Scientist: Our target is an archaeal DUF3795 domain-containing protein. The site is largely helical, mixing hydrophobic and charged side chains.

The target sequence: MAEAIAYCGLDCSKCDAFIATQTEDLERMEQIAERWTRELGAQFTAQDTVCGGCLSSRISGWCQRICLIRPCAEKRGVETCAHCSDYQCEKLERFLSDEPKAREYLEATKKSLLDTN

The starting nanobody: QVQLAESGGGLVQAGGSLRLSCAASGRTSHLSAMGWFRQAPGKERDFVAGIFTETGYTYYADSVKGRFTITRDNYKNTLYLQMDSLKPEDTAVYYCKGVKFTHGGGFTDIVWGQGTLVTVSS

The predicted pose of the binder on its target:
């Protein structure tokens, strides 16, 4: 599966909801929604798991509720957080503290941008 | 480690109000969501109200909408449940819960408080 990198450096191709959407796996979508509902108490349906990736026009109900990074990146019109003049802002650093591969991606992107200046 | 401690339970007349507190200590800045659950005598533990810590998005069980309000004080690291218009069926042990998300919809650091008893008399 081709990489689908989010604004924050996450690889959406490894996300269960994205995979279930790409493979049209309705049973997997129901299982994901049940897990979200059980742990959070909020009602999630299989439809809430539909996600075309962070850069697409359709993101999961999960991402809509939990993420401050995507709406920030879209408002600023950046390609990724590494392209933002406020790179390493507090909300991004809090997210990346538990996401070393996303951090590695953004750092490599930033280095590449500086090298091609 | 995260630790949660509830307080504010007690006996209250039907129609009355009560405010529960949940003090969080330890590495609480990493919790992704917090909420309240309750367990009535002889029943399963049920969801009451929740909040996503990054966005501040709140959500409620249908049985408490309009009567209960969940809030969070980031400076005190404390979660609150304001309970108004209390009914005898709200009688339960109320538990605070915190979770850390992993991306892909997984969960880590699931933690519960010890519970605080709320009794609503008619």
């Amino acid at each position: 599966m081709a990489e689908a990198i989010a604004y924050c450096g996450l690889d959406c191709s490894k996300c269960d909801a994205f995979i279930a959407t790409q493979t049209e796996d309705l049973e997997r979508m129901e299982q994901i929604a049940e897990r979200w509902t059980r742990e959070l108490g909020a009602q999630f349906t299989a439809q809430d798991t539909v996600c075309g990736g962070c850069l697409s026009s359709r993101i999961s109900g999960w991402c809509q509720r939990i993420c401050l990074i995507r709406p920030c990146a879209e408002k600023r019109g950046v390609e990724t957080c590494a392209h933002c003049s406020d790179y390493q802002c507090e909300k991004l650093e809090r997210f990346l503290s538990d996401e070393p591969k996303a951090r590695e991606y953004l750092e490599a992107t930033k280095k590449s941008l500086l090298d091609t200046n | 480690q995260v630790q949660l401690a509830e307080s504010g339970g007690g006996l209250v007349q039907a129609g009355g109000s009560l405010r529960l507190s949940c003090a969080a200590s330890g590495r609480t800045s990493h919790l992704s969501a917090m909420g309240w659950f309750r367990q009535a005598p002889g029943k399963e533990r049920d969801f009451v109200a929740g909040i996503f810590t990054e966005t501040g998005y709140t959500y409620y069980a249908d049985s408490v909408k309009g009567r209960f309000t969940i809030t969070r004080d980031n400076y005190k690291n404390t979660l609150y449940l304001q309970m108004d218009s209390l009914k005898p069926e709200d009688t339960a042990v109320y538990y605070c819960k915190g979770v850390k998300f992993t991306h892909g919809g997984g969960f880590t650091d699931i933690v519960w408080g010890q519970g605080t008893l709320v009794t609503v008399s008619s």

Colleague: All structures and outcomes here are computed, and none of these binders has been made or measured. Each candidate modifies the parent, the best design so far, and replaces it only by ranking better.

Scientist: What does His30→Trp do in the binder's CDR1?

Colleague: The ranking is essentially unchanged. Histidine grazes target Ser97 and Asp98, while the larger tryptophan rests against Asp98 without apparent benefit.

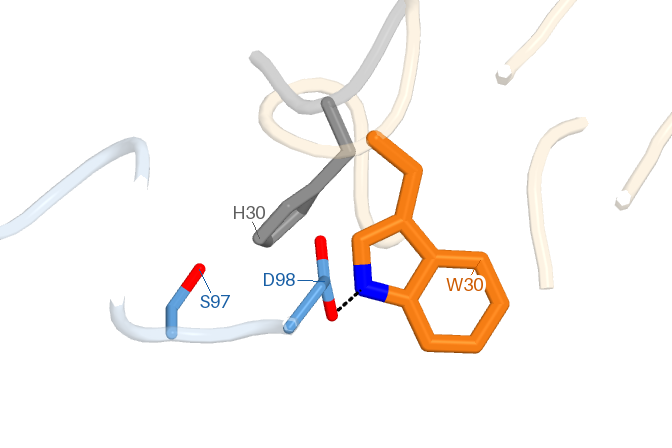
His30→Trp near target Ser97 and Asp98, with the old side chain gray, the new orange and the target blue. Only one of the repeated predictions is pictured each time, with dashes for its possible hydrogen bonds; the text goes by what most predictions agree on, which may be fewer bonds.

Scientist: And Tyr59→Val in CDR2?

Colleague: It is predicted to weaken binding. Tyrosine covers target Leu40, Gly41 and Ala42 and hydrogen-bonds to Leu40's backbone. Valine, short and lacking a hydroxyl, reaches only Ala42.

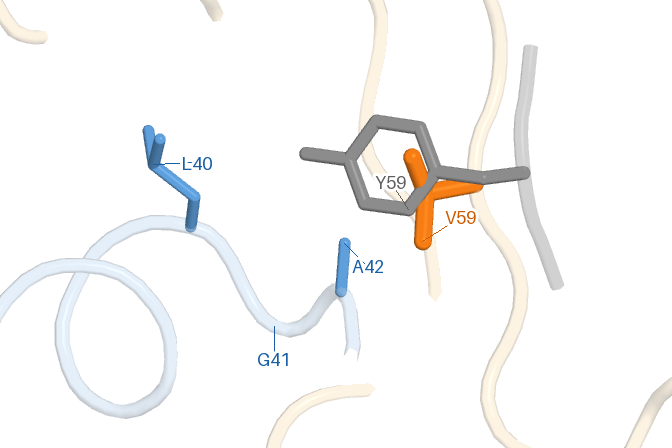
Tyr59→Val beside target Leu40, Gly41 and Ala42.

Scientist: What about Thr102→Met in CDR3?

Colleague: It ranks about level with the parent. Threonine only brushes target Trp62, and methionine finds no lasting contact.

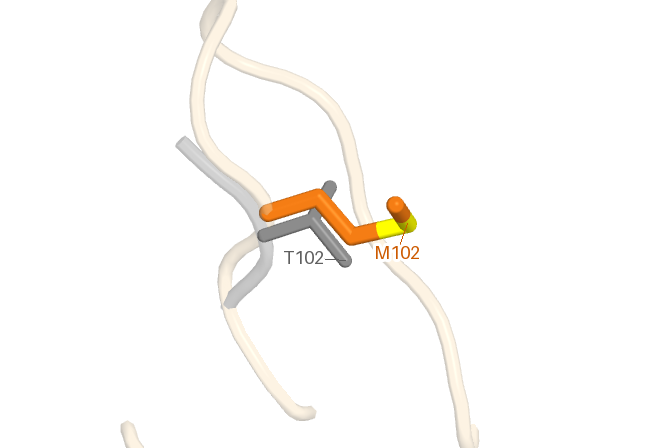
Thr102→Met, with no target residue near enough to show.

Scientist: Suppose we combine Ser29→Tyr/Phe52→Tyr/Tyr57→Trp/Tyr59→Pro across CDR1 and CDR2.

Colleague: That candidate ranks far worse. Trp57 gains packing on target Ala42, Phe44 and Arg65, but Tyr29 hardly reaches the target, Tyr52 loses Arg65, and Pro59 gives up the hydrogen bond to target Leu40. The damage may be shared.

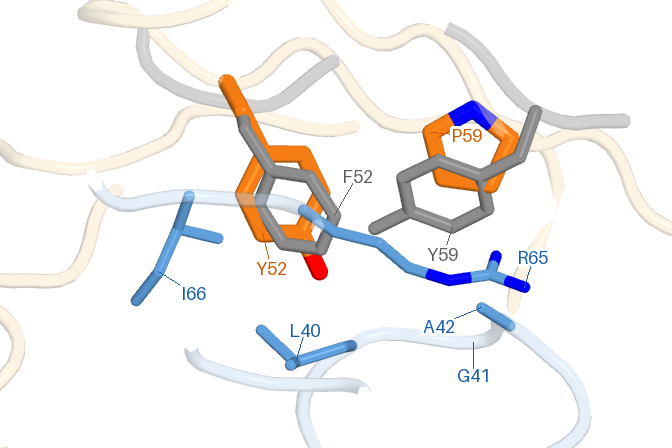
Phe52→Tyr/Tyr59→Pro near target Leu40, Ala42, Arg65 and Ile66.

Scientist: How does Gly106→Asp fare in CDR3?

Colleague: It is predicted to strengthen binding and becomes the parent. Where glycine skims target Arg35, aspartate forms a salt bridge. Binder His103 also gains a backbone hydrogen bond to target Trp62 and packing on Ile66 and Cys67, so the benefit may extend along the loop.

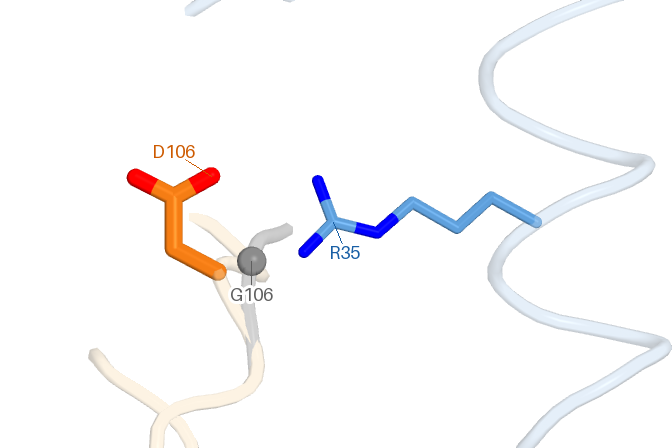
Gly106→Asp beside target Arg35.

Scientist: What happens with Phe52→His/Lys100→Ser/Gly105→Tyr/Phe107→Trp?

Colleague: It ranks much worse, and its placement is unreliable. The mutations remove Lys100's salt bridge to target Asp98 and alter two hydrophobic contact residues. Added bulk near target Trp36 might also clash, but no single cause is separable.

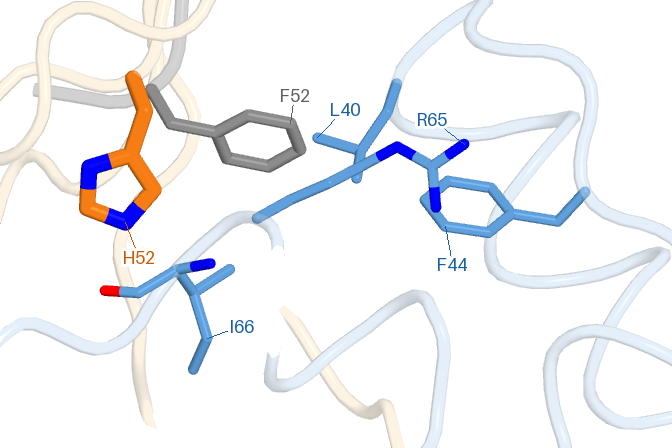
Phe52→His overlaid on the parent's pose, near target Leu40, Phe44, Arg65 and Ile66.

Scientist: And Phe52→Tyr alone?

Colleague: This candidate is predicted to bind worse. The ring keeps target Leu40 and Ile66 but loses Arg65, while binder Thr55 and His103 lose hydrogen bonds. Perhaps the hydroxyl fits poorly among this parent's side chains.

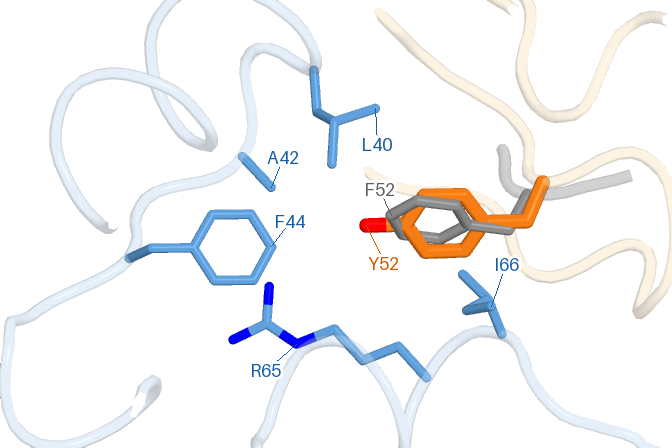
Phe52→Tyr near target Leu40, Arg65 and Ile66.

Scientist: What about Phe52→Tyr/Lys100→Arg/Phe101→Leu/Phe107→Ile?

Colleague: It ranks better, and all four carry forward. Tyr52 trades target Leu40 for Trp62, while Leu101 trades target Ile66 for Leu40. Ile107 keeps target Arg35, Trp36 and Glu39 but releases Leu40 and Trp62, and Arg100 preserves the salt bridge. Smaller CDR3 side chains may make room for tyrosine, though the credit belongs to the set.

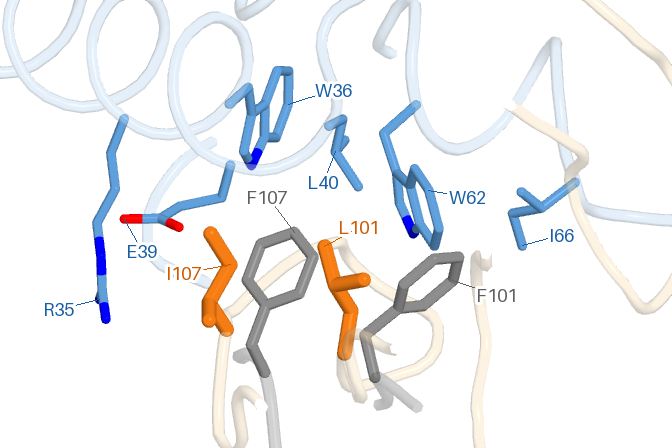
Phe101→Leu/Phe107→Ile among target Arg35, Trp36, Glu39, Leu40 and Trp62.

Scientist: How about Tyr59→His/Lys97→Glu/Gly105→Ala/Asp106→Gly?

Colleague: Predicted binding is far weaker, with no dependable pose. In the parent, all four positions make hydrogen bonds involving backbone atoms. Lys97 also pairs with target Glu39, which glutamate would plausibly repel.

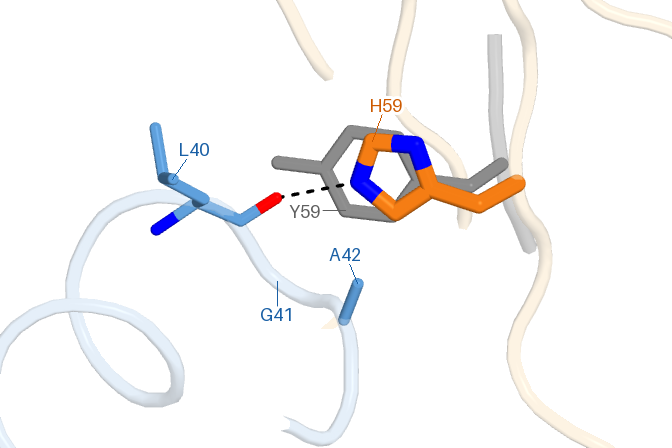
Tyr59→His beside target Leu40, Gly41 and Ala42.

Scientist: What does Tyr52→His do?

Colleague: It ranks far worse. Histidine still meets target Trp62, Arg65 and Ile66, so the contacts don't explain the drop. A smaller, more polar ring may suit this patch less well.

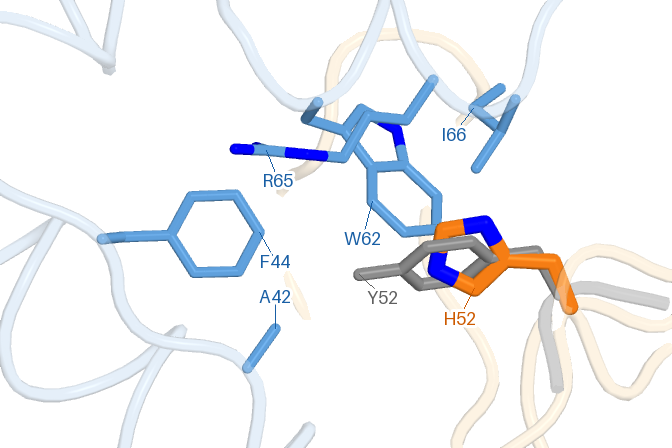
Tyr52→His near target Trp62, Arg65 and Ile66.

Scientist: And the reversal Leu101→Phe?

Colleague: It is predicted to weaken binding greatly. Both side chains touch target Leu40 and Trp62, but binder Ser32 and Tyr52 now lose Trp62, and binder Thr55 loses its hydrogen bond to target Arg65. The rigid ring may displace its neighbours.

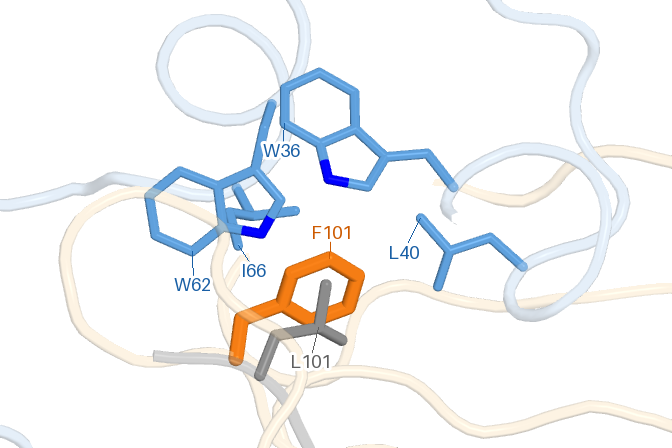
Leu101→Phe among target Trp36, Leu40, Trp62 and Ile66.

Scientist: Where does Asp106→Tyr land?

Colleague: It ranks worse. In this parent, aspartate hydrogen-bonds to the backbone of target Asp16, despite their like charges. Tyrosine keeps that bond and packs against target Cys15 and Asp16, but binder Ile107 loses target Trp36, which may outweigh the gain.

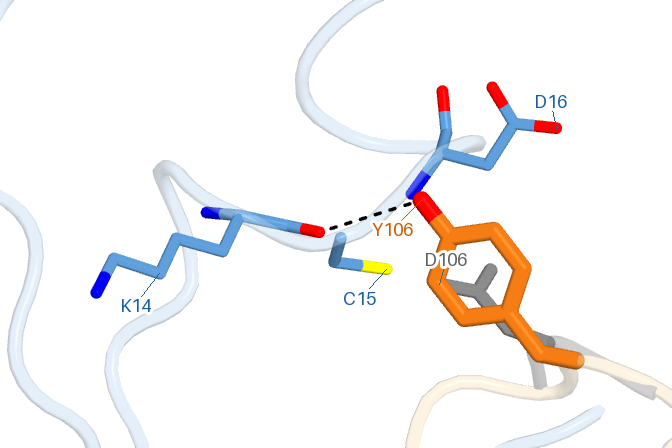
Asp106→Tyr beside target Lys14, Cys15 and Asp16.

Scientist: What about Lys97→Arg at the base of CDR3?

Colleague: It is predicted to bind much worse, and its position on the target is uncertain. Lysine engages both the carboxylate and backbone of target Glu39. Arginine keeps the charge, so shape probably matters too.

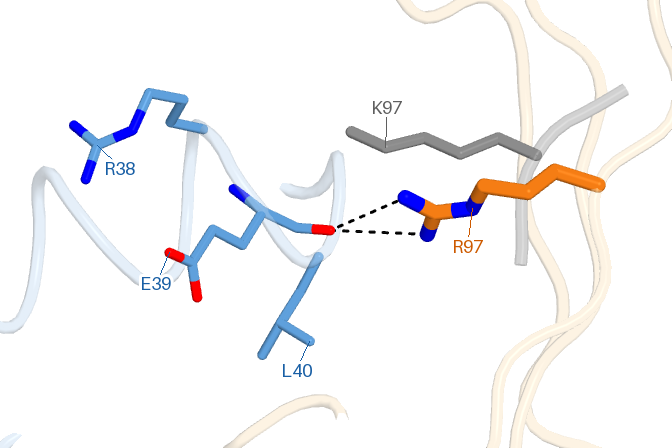
Lys97→Arg near target Arg38, Glu39 and Leu40.

Scientist: And Asp106→Gly by itself?

Colleague: That ranks far worse. The bond to target Asp16 disappears, and binder Ile107 again loses target Trp36. Aspartate may hold the loop in a shape that neither glycine nor tyrosine maintains.

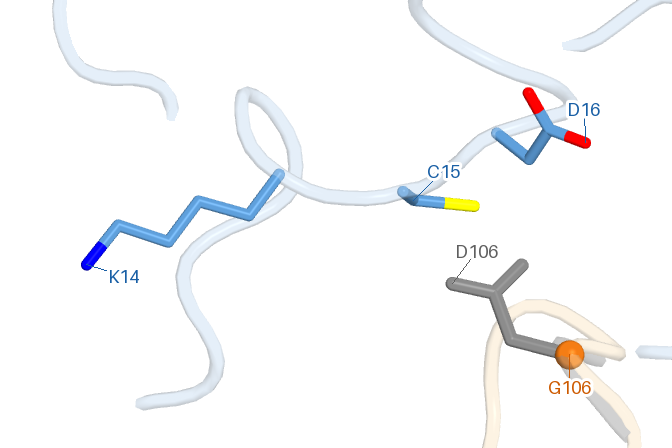
Asp106→Gly beside target Lys14, Cys15 and Asp16.

Scientist: How does Leu101→Lys compare?

Colleague: It is predicted to weaken binding. Lysine keeps target Trp62 but loses Leu40, the binder shifts, and its Thr102 and His103 lose backbone hydrogen bonds to Trp62. A charge probably sits poorly in this hydrophobic spot.

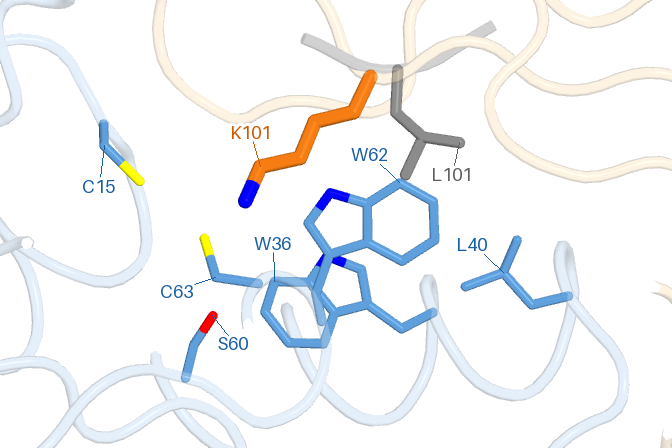
Leu101→Lys near target Trp36, Leu40 and Trp62.

Scientist: What comes of Ser32→Tyr/Thr55→Ser/Asp106→Gly/Ile107→Leu?

Colleague: The candidate ranks much worse. The pose moves, with Tyr32 meeting target Ile66 instead of Trp62. Ser55 and Leu107 lose steady contact, and Gly106 merely grazes target Arg35. Glycine is costly alone, but the others may contribute.

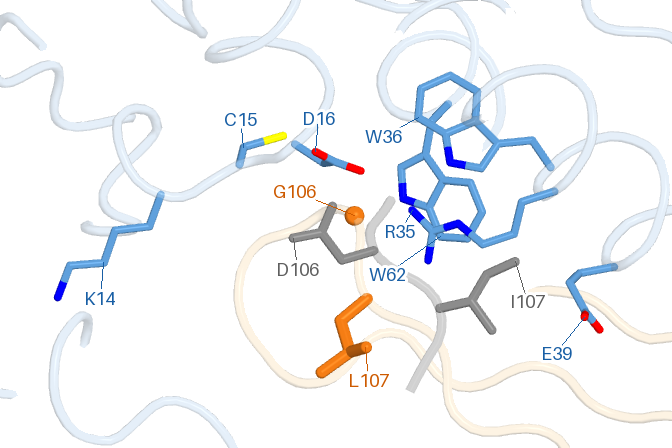
Asp106→Gly/Ile107→Leu near target Asp16, Arg35, Trp36 and Glu39.

Scientist: And Ser32→Tyr alone, in CDR1?

Colleague: It is predicted to bind better and becomes the parent. Both residues touch target Trp62, but an aromatic ring may cover it more fully. Meanwhile, target Asp98 gains a hydrogen bond from binder Ser29, losing one from binder His30 and the salt bridge with Arg100.

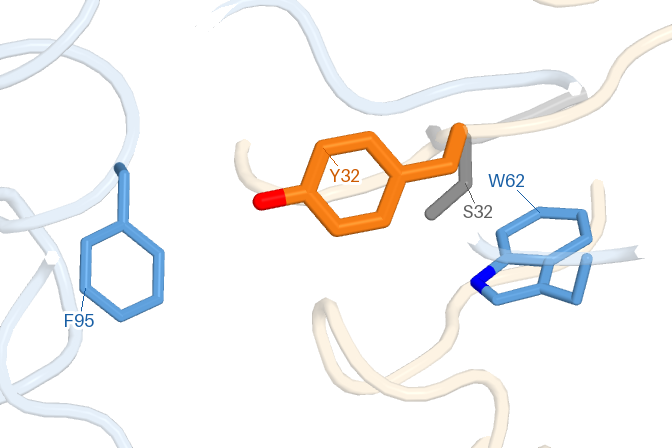
Ser32→Tyr beside target Trp62 and Phe95.

Scientist: What about Tyr52→Ala/Thr102→Ser/Gly105→Asp/Ile107→Leu?

Colleague: It ranks far worse. Ala52 keeps only target Ile66, Ser102 makes no lasting contact, and Asp105 touches target Trp36 without glycine's backbone hydrogen bond. Leu107 swaps target Arg35 and Glu39 for Leu40. Any of these losses could matter.

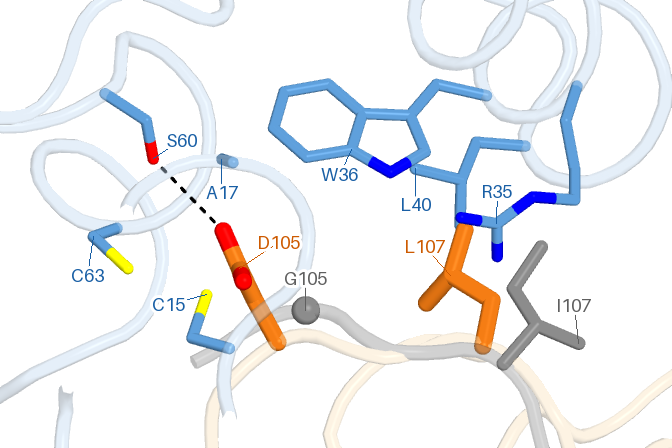
Gly105→Asp/Ile107→Leu near target Arg35, Trp36 and Leu40.

Scientist: Which design is best overall?

Colleague: The one carrying Ser32→Tyr/Phe52→Tyr/Lys100→Arg/Phe101→Leu/Gly106→Asp/Phe107→Ile. It ranks far better than the start, with a confidently predicted interface.

Its sequence: QVQLAESGGGLVQAGGSLRLSCAASGRTSHLYAMGWFRQAPGKERDFVAGIYTETGYTYYADSVKGRFTITRDNYKNTLYLQMDSLKPEDTAVYYCKGVRLTHGGDITDIVWGQGTLVTVSS

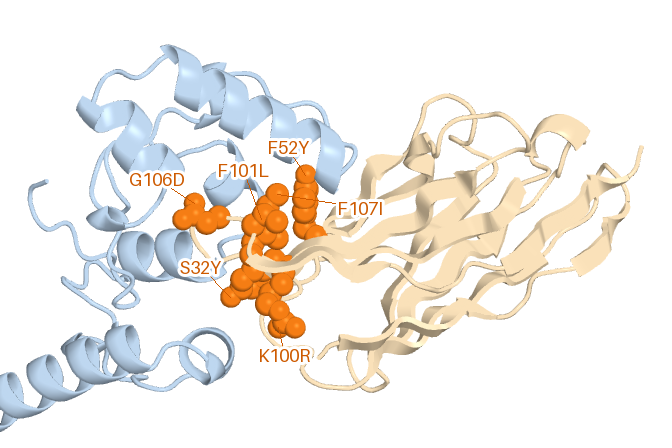
The final complex, with the target pale blue, the binder pale orange and mutated side chains as orange spheres.

Scientist: So what does this target want from a binder?

Colleague: The predictions favor closely fitted hydrophobic packing around target Trp36, Leu40, Trp62 and Ile66. The binder supplies aromatic Tyr32 and, as a set, Tyr52 with aliphatic Leu101 and Ile107.

Around that core, they favor polar anchors: Lys97 at target Glu39, Tyr59 at the backbone of target Leu40, and Asp106 at the backbone of target Asp16. Binder Thr55 and Gly105 also make hydrogen bonds, though neither is varied alone.

On the binder, they argue against histidine at 52, valine at 59, arginine at 97, and glycine or tyrosine at 106. Once the core is repacked, they also disfavor phenylalanine or lysine at 101, where a compact, uncharged side chain ranks best.